Biochemist: What surface of the target does this nanobody cover?

Structural biologist: A patch made mostly of strands, with a few adjoining loops, on a DUF4377 domain-containing protein from Seonamhaeicola. It is rich in acidic side chains, interspersed with aromatic rings and threonines.

Biochemist: The target sequence is MKALYLIVLFFGIVSNNNADQNTETVKAIFDFHDDGTFYFIDSADENETYTFLKADENAFKTYDLTDSKYEGKVFNITYRVETEKDDFDEDYDVWIIIKLDMVK

The starting nanobody is QVQLQESGGGLVQAGGSLRLSCATSTHLSRFDPMAWFRQAPGKEREFVAVLRLARDRTDYANSVKNRFTISRDNAKNTVYLQMNSLKPEDTAVYYCAAARPGRTSISPEYYDNWGQGTQVTVSS

Modelled complex:
Amino acid sequence: MKALYLIVLFFGIVSNNNADQNTETVKAIFDFHDDGTFYFIDSADENETYTFLKADENAFKTYDLTDSKYEGKVFNITYRVETEKDDFDEDYDVWIIIKLDMVK
Amino acid sequence: QVQLQESGGGLVQAGGSLRLSCATSTHLSRFDPMAWFRQAPGKEREFVAVLRLARDRTDYANSVKNRFTISRDNAKNTVYLQMNSLKPEDTAVYYCAAARPGRTSISPEYYDNWGQGTQVTVSS
């Protein structure tokens, strides 16, 4: 099962809270933003990186990561992964920021 | 499907140089990162070099630091591995690899696309 929701789909359905069933959280250092893409380095393993191609409308309510002043800050990043099609009509995963909590 | 094609391998004497090329069938901007791996007979595939495309950040295996350089040419959709001061221990099949944006590392399992490989043989 491709990190899919176990409890999502109920009966024609008022679904909104079930989207959070497929969320994950990582602790990472904000590296930089470029053209709507947000780059992070894992807080424990500098060889591991996270690239988020999208962010939800309210993701930057507290910390607007288009501002370079947050570079180098550590966040707990809540995110989801959605499948999209590329130019070759092949599936690929898009990592989407939902919420940011700065680690102080 | 995205295709990666390595070229530039061959036979060279120790101390010599080679440049490997990895041509992609799409824009390099679709990937982050791109990397070179190598595999000698009877050994596991090992990390050689990585290029994180957004700021051209590079990193190298300790065994090749200061001898190898990864680079790119966006206009040609090509990534290069310049290999200088080659040693017999560098003898291997060299593979180009690319990952899609998301979670990545220097381990082979994070790479979605692989070339067929090109043989590099360094004679003593």

Numbering runs sequentially along each chain, without an antibody scheme. What kind of evidence do we have?

Structural biologist: Every structure and every effect on binding is a computational prediction, not a measurement.

Biochemist: The first step makes D56S in CDR2 and I106T in CDR3. Does that improve binding, or is it a liability?

Structural biologist: It's predicted to be a serious liability. Binder Ile106 rests against target Asn47, while binder Asp56 has no consistent partner. Threonine offers less nonpolar surface than isoleucine, but the variant cannot be placed reliably on the target, and either edit could be responsible.

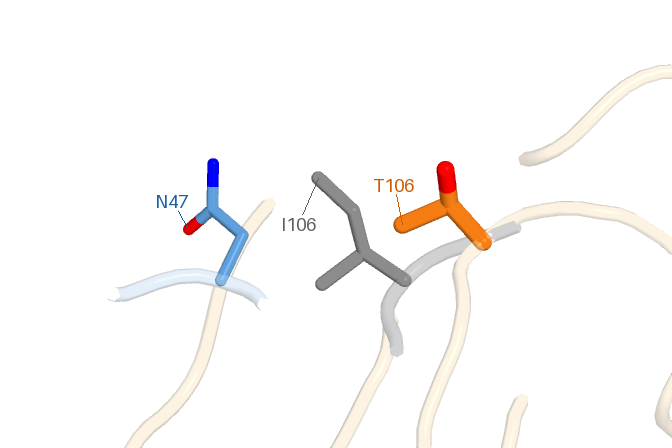
I106T beside target Asn47, with the old side chain gray, the new one orange and target residues blue. The close-ups each come from a single predicted structure, whose polar contacts are dashed; a bond that most other predictions lack is treated as absent in the text.

Biochemist: Do R30N in CDR1 and R52K in CDR2 reduce affinity?

Structural biologist: No, predicted affinity seems steady. Binder Asn30 loses the arginine's salt bridge to target Asp87. Binder Lys52 gives up a hydrogen bond to the target's Asn47 backbone and only grazes its Glu46 and Thr49. Binder Arg100 gains contact with target Tyr92, perhaps compensating. Neither replaced arginine looks essential, but the start remains the running best.

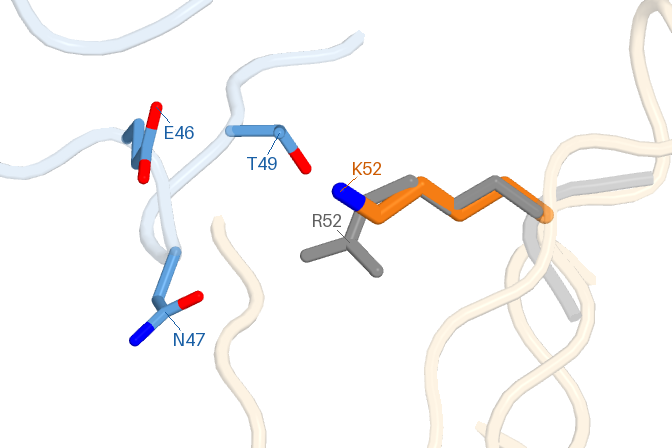
R52K with target Glu46, Asn47 and Thr49.

Biochemist: Is it correct that a variant with D32I in CDR1, R52K, and R103K in CDR3 outperforms the running best?

Structural biologist: No, it's predicted to underperform badly, with no dependable binding arrangement. Binder Arg103 lies against target Glu48, Tyr50 and Trp95 and forms a salt bridge with that glutamate; its flat, charged tip suits both acids and rings. Binder Asp32 just brushes target Tyr39 and Thr51. Since R52K is tolerated in the previous step, suspicion falls on the other two.

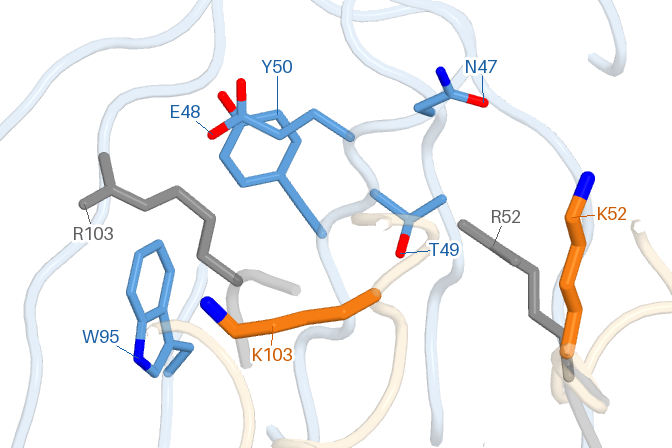
R103K and R52K, overlaid on the earlier design's pose, with target Asn47, Glu48, Thr49, Tyr50 and Trp95.

Biochemist: True or false: with D59S in CDR2, plus G102S and R103K in CDR3, the nanobody no longer binds as well as the running best.

Structural biologist: True, it's expected to bind far less well. Binder position 59 skims target Asn47 either way. Binder Ser102 keeps the backbone hydrogen bond with target Thr51 and meets target Trp95. Binder Lys103 still touches both rings but loses the salt bridge to target Glu48. That loss may matter despite new contacts elsewhere, though no edit is isolated.

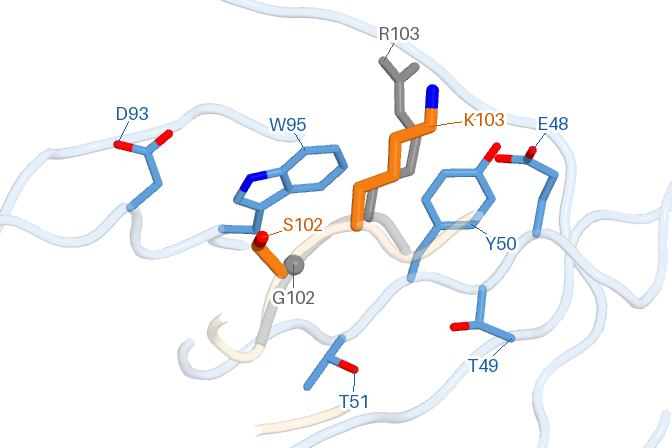
R103K and G102S with target Glu48, Tyr50, Thr51 and Trp95.

Biochemist: Does S105D in CDR3 help binding, or is it a liability?

Structural biologist: Here it's a large predicted liability. Binder Ser105 lightly touches target Asn47 and Glu48. The variant has no trustworthy placement, so I can only infer that an added negative charge is unwelcome beside that glutamate.

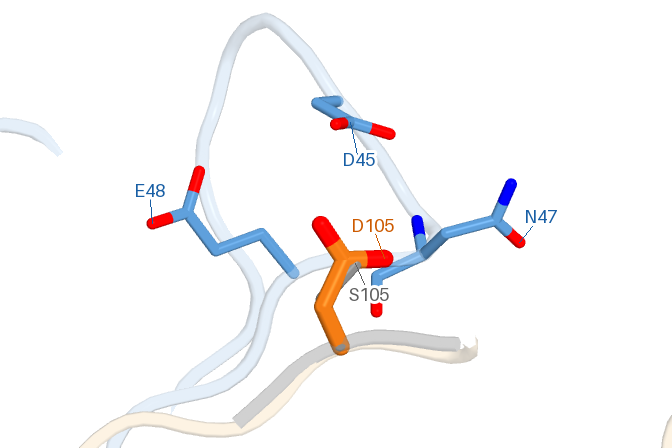
S105D with target Asp45, Asn47 and Glu48.

Biochemist: Does G102F reduce affinity?

Structural biologist: Yes, computed affinity falls sharply. Binder Gly102 pairs backbone to backbone with target Thr51, and with phenylalanine no convincing complex emerges. Such a close approach probably leaves little room for a side chain, especially a bulky ring.

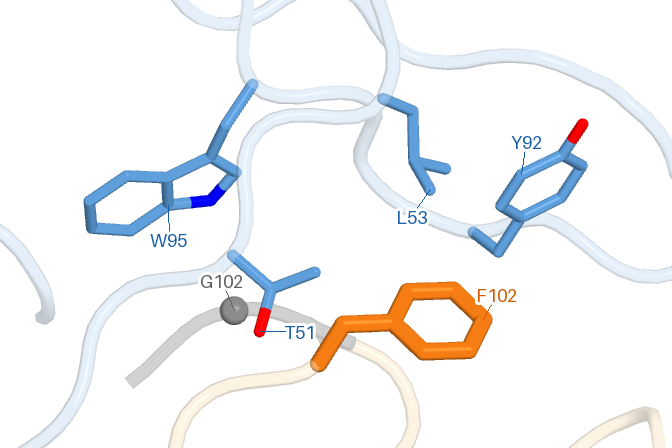
G102F with target Thr51, Leu53, Tyr92 and Trp95.

Biochemist: Is it correct to say that T26F, in CDR1, outperforms the running best?

Structural biologist: No, it's predicted to underperform, though less severely. Binder Thr26 sits against target Phe88, whereas the new ring finds no lasting contact. Binder Gln1 also loses its backbone hydrogen bond to target Glu90. Putting one aromatic residue near another doesn't ensure stacking.

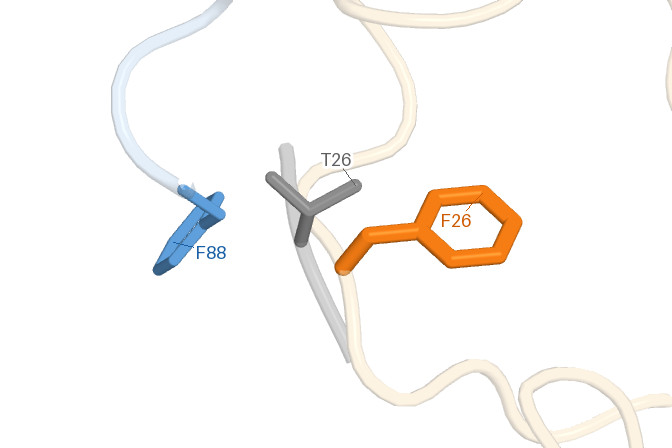
T26F with target Phe88.

Biochemist: True or false: with R55G in CDR2 and I106T, binding falls short of the running best.

Structural biologist: True, far short in the prediction, and the binding geometry becomes uncertain. Binder Arg55 leans on target Phe32 and forms a salt bridge with target Glu71, using a side chain that glycine lacks. However, I106T also alters the residue touching target Asn47, so the cause is unresolved.

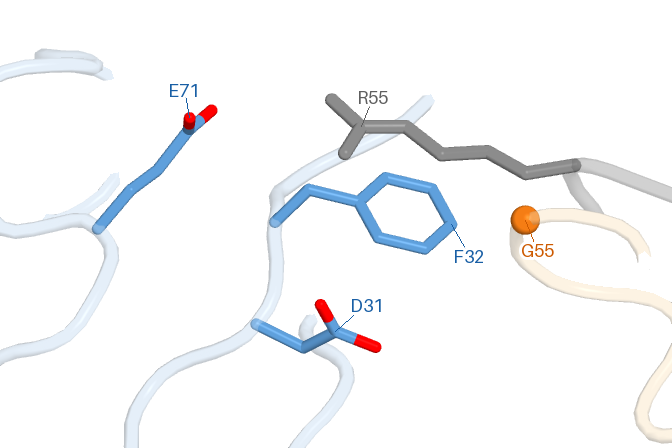
R55G with target Asp31, Phe32 and Glu71.

Biochemist: Do T26S and, in CDR3, T104I improve binding, or are they a liability?

Structural biologist: They're a major predicted liability, leaving no reliable placement. Binder Thr104 hydrogen-bonds to target Thr49 through both backbone and side chain, and isoleucine replaces its hydroxyl with nonpolar bulk. T26S removes a methyl group near target Phe88. Either might hurt, and the start is still the running best.

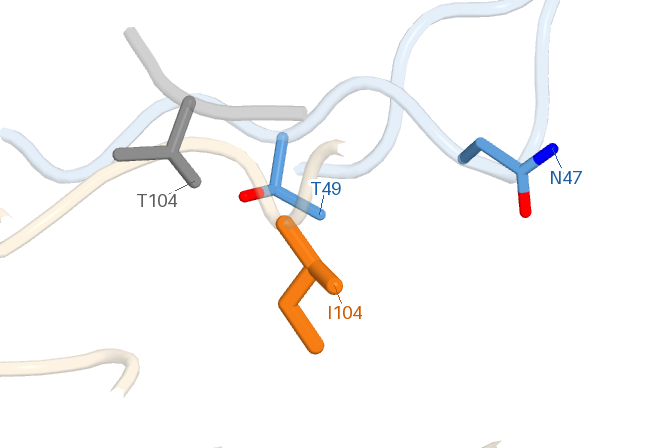
T104I, overlaid on the earlier design's pose, with target Asn47 and Thr49.

Biochemist: Do D32E, A54P in CDR2, and S105D together reduce affinity?

Structural biologist: No, predicted affinity increases, and this becomes the running best. Binder Pro54 keeps alanine's contacts with target Phe32 and Tyr39 and adds target Asp34; proline fits well against aromatic rings and may stiffen the loop. Binder Glu32 still only brushes target Tyr39 and Thr51. Binder Asp105 presses against the target's Asn47 and Glu48, close to like charges on its Asp45 and Glu48. Elsewhere, binder Arg52 gains a hydrogen bond to target Thr49, and binder Arg100 reaches target Tyr92. Given how S105D fares alone, the other two edits probably outweigh it.

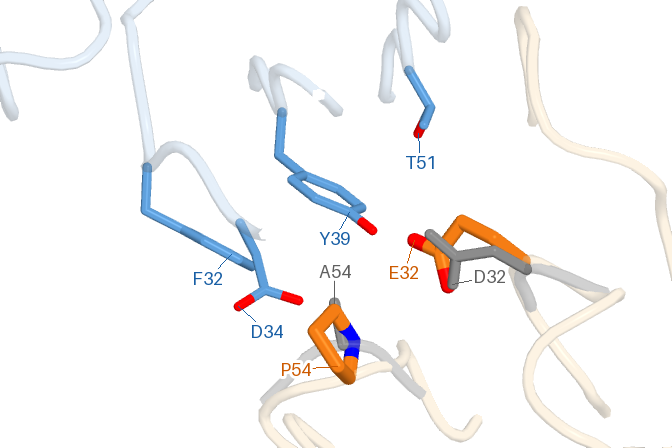
A54P and D32E with target Phe32, Asp34, Tyr39 and Thr51.

Biochemist: Is it correct that T104S with D105S outperforms that new running best?

Structural biologist: Correct, it's predicted to bind better, and both edits carry forward. Binder Ser104 keeps the backbone hydrogen bond with target Thr49 but loses the side-chain one. Restoring binder Ser105 removes the negative charge near target Asp45 and Glu48. Relief of repulsion is a plausible explanation, although the two edits aren't separated.

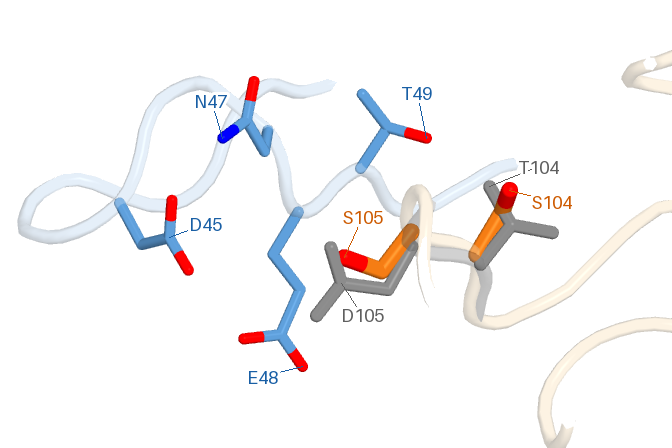
T104S and D105S with target Asp45, Asn47, Glu48 and Thr49.

Biochemist: True or false: with T26N, G102D and S105N, the nanobody no longer binds as well.

Structural biologist: True, modelled binding is much weaker. Binder Asp102 retains its backbone pairing and hydrogen-bonds to target Trp95, but sits near the like charge of target Asp93. Binder Asn105 gains a hydrogen bond to target Asp45, while binder Asn26 loses a faint touch on target Phe88. Elsewhere, the binder's Arg52, Arg100 and Pro101 lose interactions with the target's Thr49, Asp86 and Thr51, respectively. Crowding and repulsion at binder position 102 could be disturbing the loop.

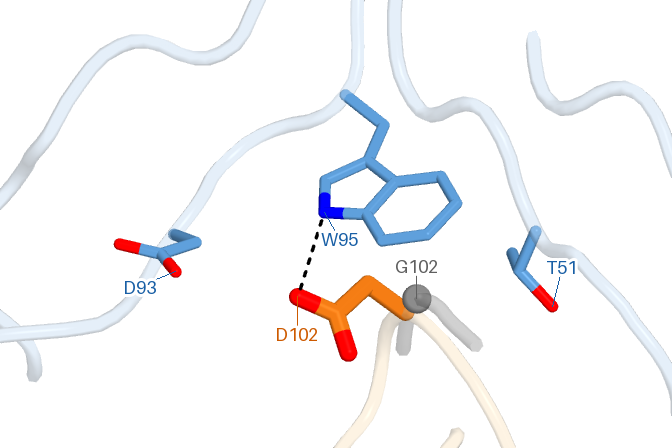
G102D with target Thr51, Asp93 and Trp95.

Biochemist: On the present running best, are R55G and I106T an improvement or a liability?

Structural biologist: Again a severe predicted liability, without a well-defined complex. In this running best, binder Arg55 touches target Phe32 without the salt bridge, and binder Ile106 still meets target Asn47. That suggests packing or loop shape matters at one or both positions.

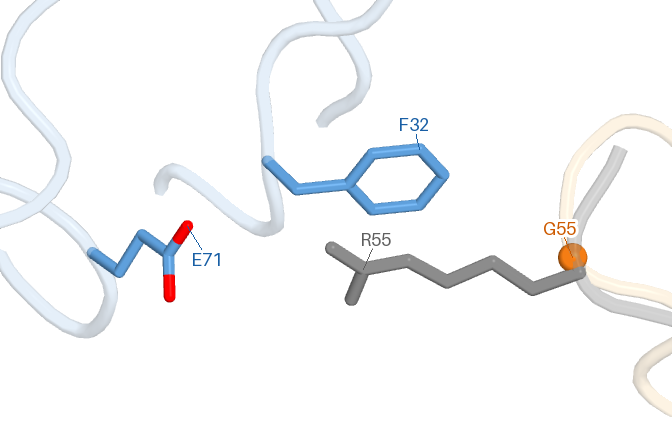
R55G, overlaid on the earlier design's pose, with target Phe32 and Glu71.

Biochemist: Does E32D, with L53Y and P54D in CDR2, reduce affinity?

Structural biologist: Yes, expected affinity drops greatly, and the variant's position is unclear. Binder Glu32 and Leu53 only graze the surface, but binder Pro54 nestles against target Phe32, Asp34 and Tyr39. Aspartate there would trade ring packing for a negative charge beside another, which is one possible cause among the three edits.

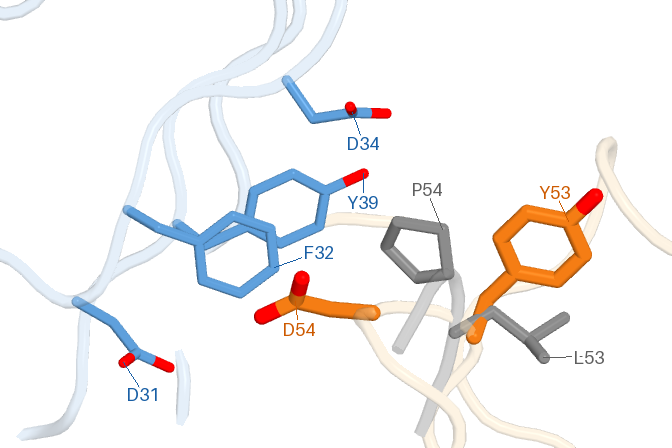
P54D and L53Y, overlaid on the earlier design's pose, with target Asp31, Phe32, Asp34 and Tyr39.

Biochemist: Is it correct that S107P, in CDR3, outperforms the running best?

Structural biologist: Correct, predicted binding improves, so the edit is kept. Neither serine nor proline makes sustained contact with the target, and binder Arg30 even loses a salt bridge to target Asp86. The contacts don't explain the gain. Proline might steady the loop, but that is conjecture.

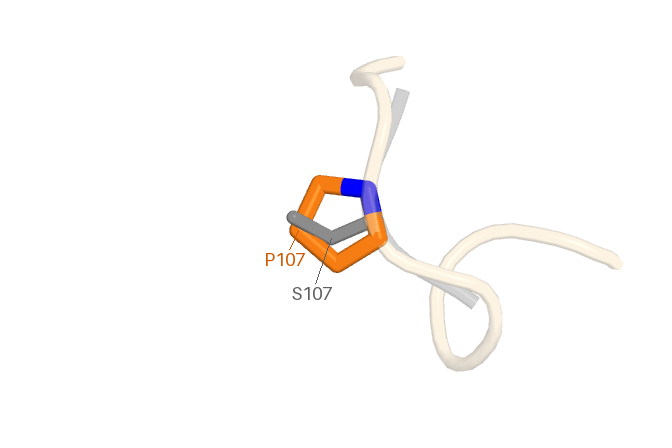
S107P, with no target residue close enough to be drawn.

Biochemist: True or false: with R52K and, in CDR3, Y110F, the nanobody no longer binds as well.

Structural biologist: False, it's predicted to bind about as well, and the running best stays. Binder Lys52 loses arginine's hydrogen bonds to target Asn47 and Thr49, and binder Phe110 loses tyrosine's slight contact with target Glu48. Meanwhile, binder Glu32 settles against target Tyr39. Once more, that arginine's hydrogen bonds appear dispensable.

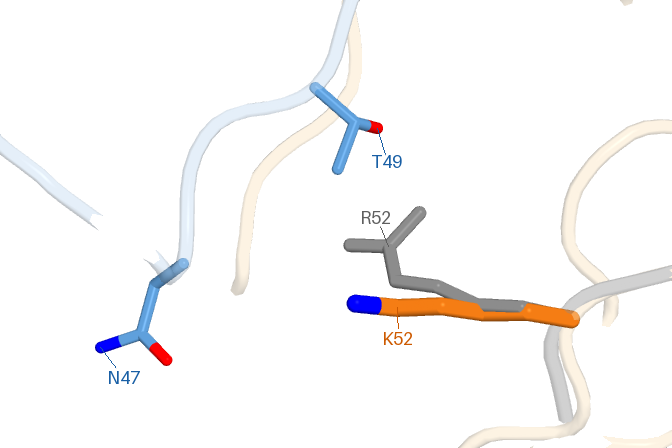
R52K with target Asn47 and Thr49.

Biochemist: Do E32D and R55G improve binding, or are they a liability?

Structural biologist: They're a heavy liability in the prediction, with no credible bound arrangement. Binder Glu32 now rests on target Thr51, which the shorter aspartate may not reach. Glycine removes the side chain covering target Phe32 and may loosen CDR2. Every variant with R55G fares badly, but each has a second edit.

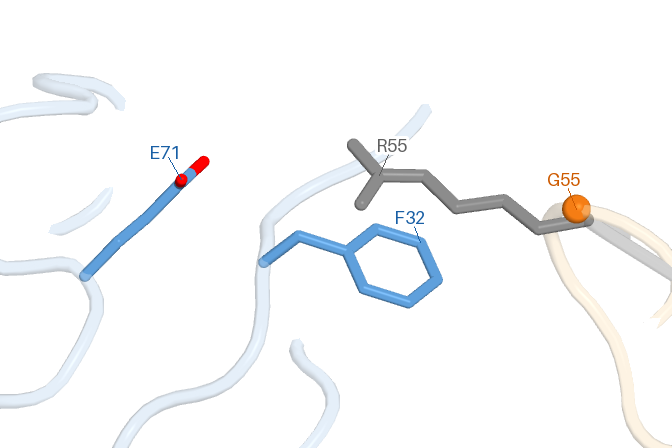
R55G, overlaid on the earlier design's pose, with target Phe32 and Glu71.

Biochemist: Do R103H and Y110D reduce affinity?

Structural biologist: Yes, computed affinity decreases steeply. Binder His103 still contacts target Tyr50 and Trp95, but the salt bridge to target Glu48 gives way to a hydrogen bond. Binder Asp110 has no stable partner, and binder Glu32 loses its packing on target Thr51. Both edits make the binder more negative, which probably suits this acidic surface poorly.

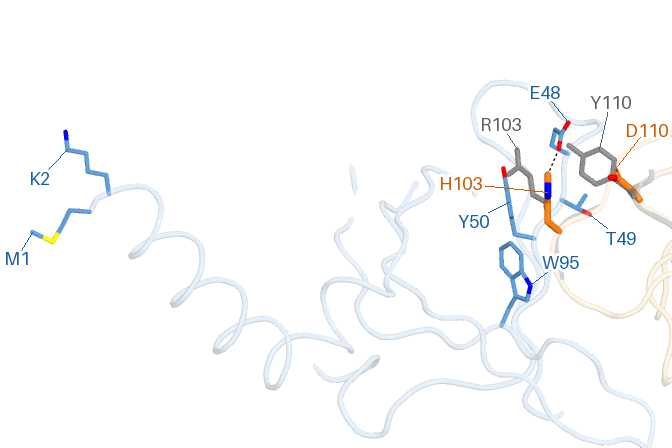
R103H and Y110D with target Glu48, Thr49, Tyr50 and Trp95.

Biochemist: Which design is best overall?

Structural biologist: The one carrying D32E, A54P, T104S and S107P. It's predicted to bind far better than the start, with a confidently modelled interface. Its sequence is QVQLQESGGGLVQAGGSLRLSCATSTHLSRFEPMAWFRQAPGKEREFVAVLRLPRDRTDYANSVKNRFTISRDNAKNTVYLQMNSLKPEDTAVYYCAAARPGRSSIPPEYYDNWGQGTQVTVSS

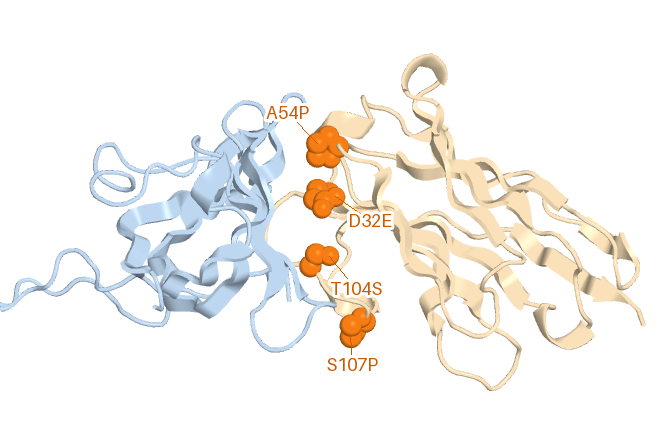
The whole final complex, with the target pale blue, the binder pale orange and side chains that differ from the start as orange spheres.

Biochemist: So what does this target want from a binder?

Structural biologist: The predictions favor a CDR3 that pairs with a target strand, binder Gly102 with target Thr51 and a small polar residue, binder Ser104, with target Thr49. Between them they favor Arg103, which engages target Glu48, Tyr50 and Trp95 at once. Alongside, binder Arg100 meets target Asp86 and Tyr92, binder Pro101 covers target Thr51 and Leu53, and binder Ile106 touches target Asn47. Proline at binder position 107 helps without steady contact.

In the other loops, they favor binder Pro54 and Arg55 against target Phe32, binder Glu32 on target Thr51 and, though it is never varied, binder Arg57 pairing with target Asp31. Binder positions 30 and 52 look more forgiving.

On the binder, they disfavor phenylalanine at 26, side chains at 102 and acids placed beside the target's own, as at 105. Replacing Arg55, Arg103 or Ile106 also looks risky, although that evidence comes entirely from combined edits.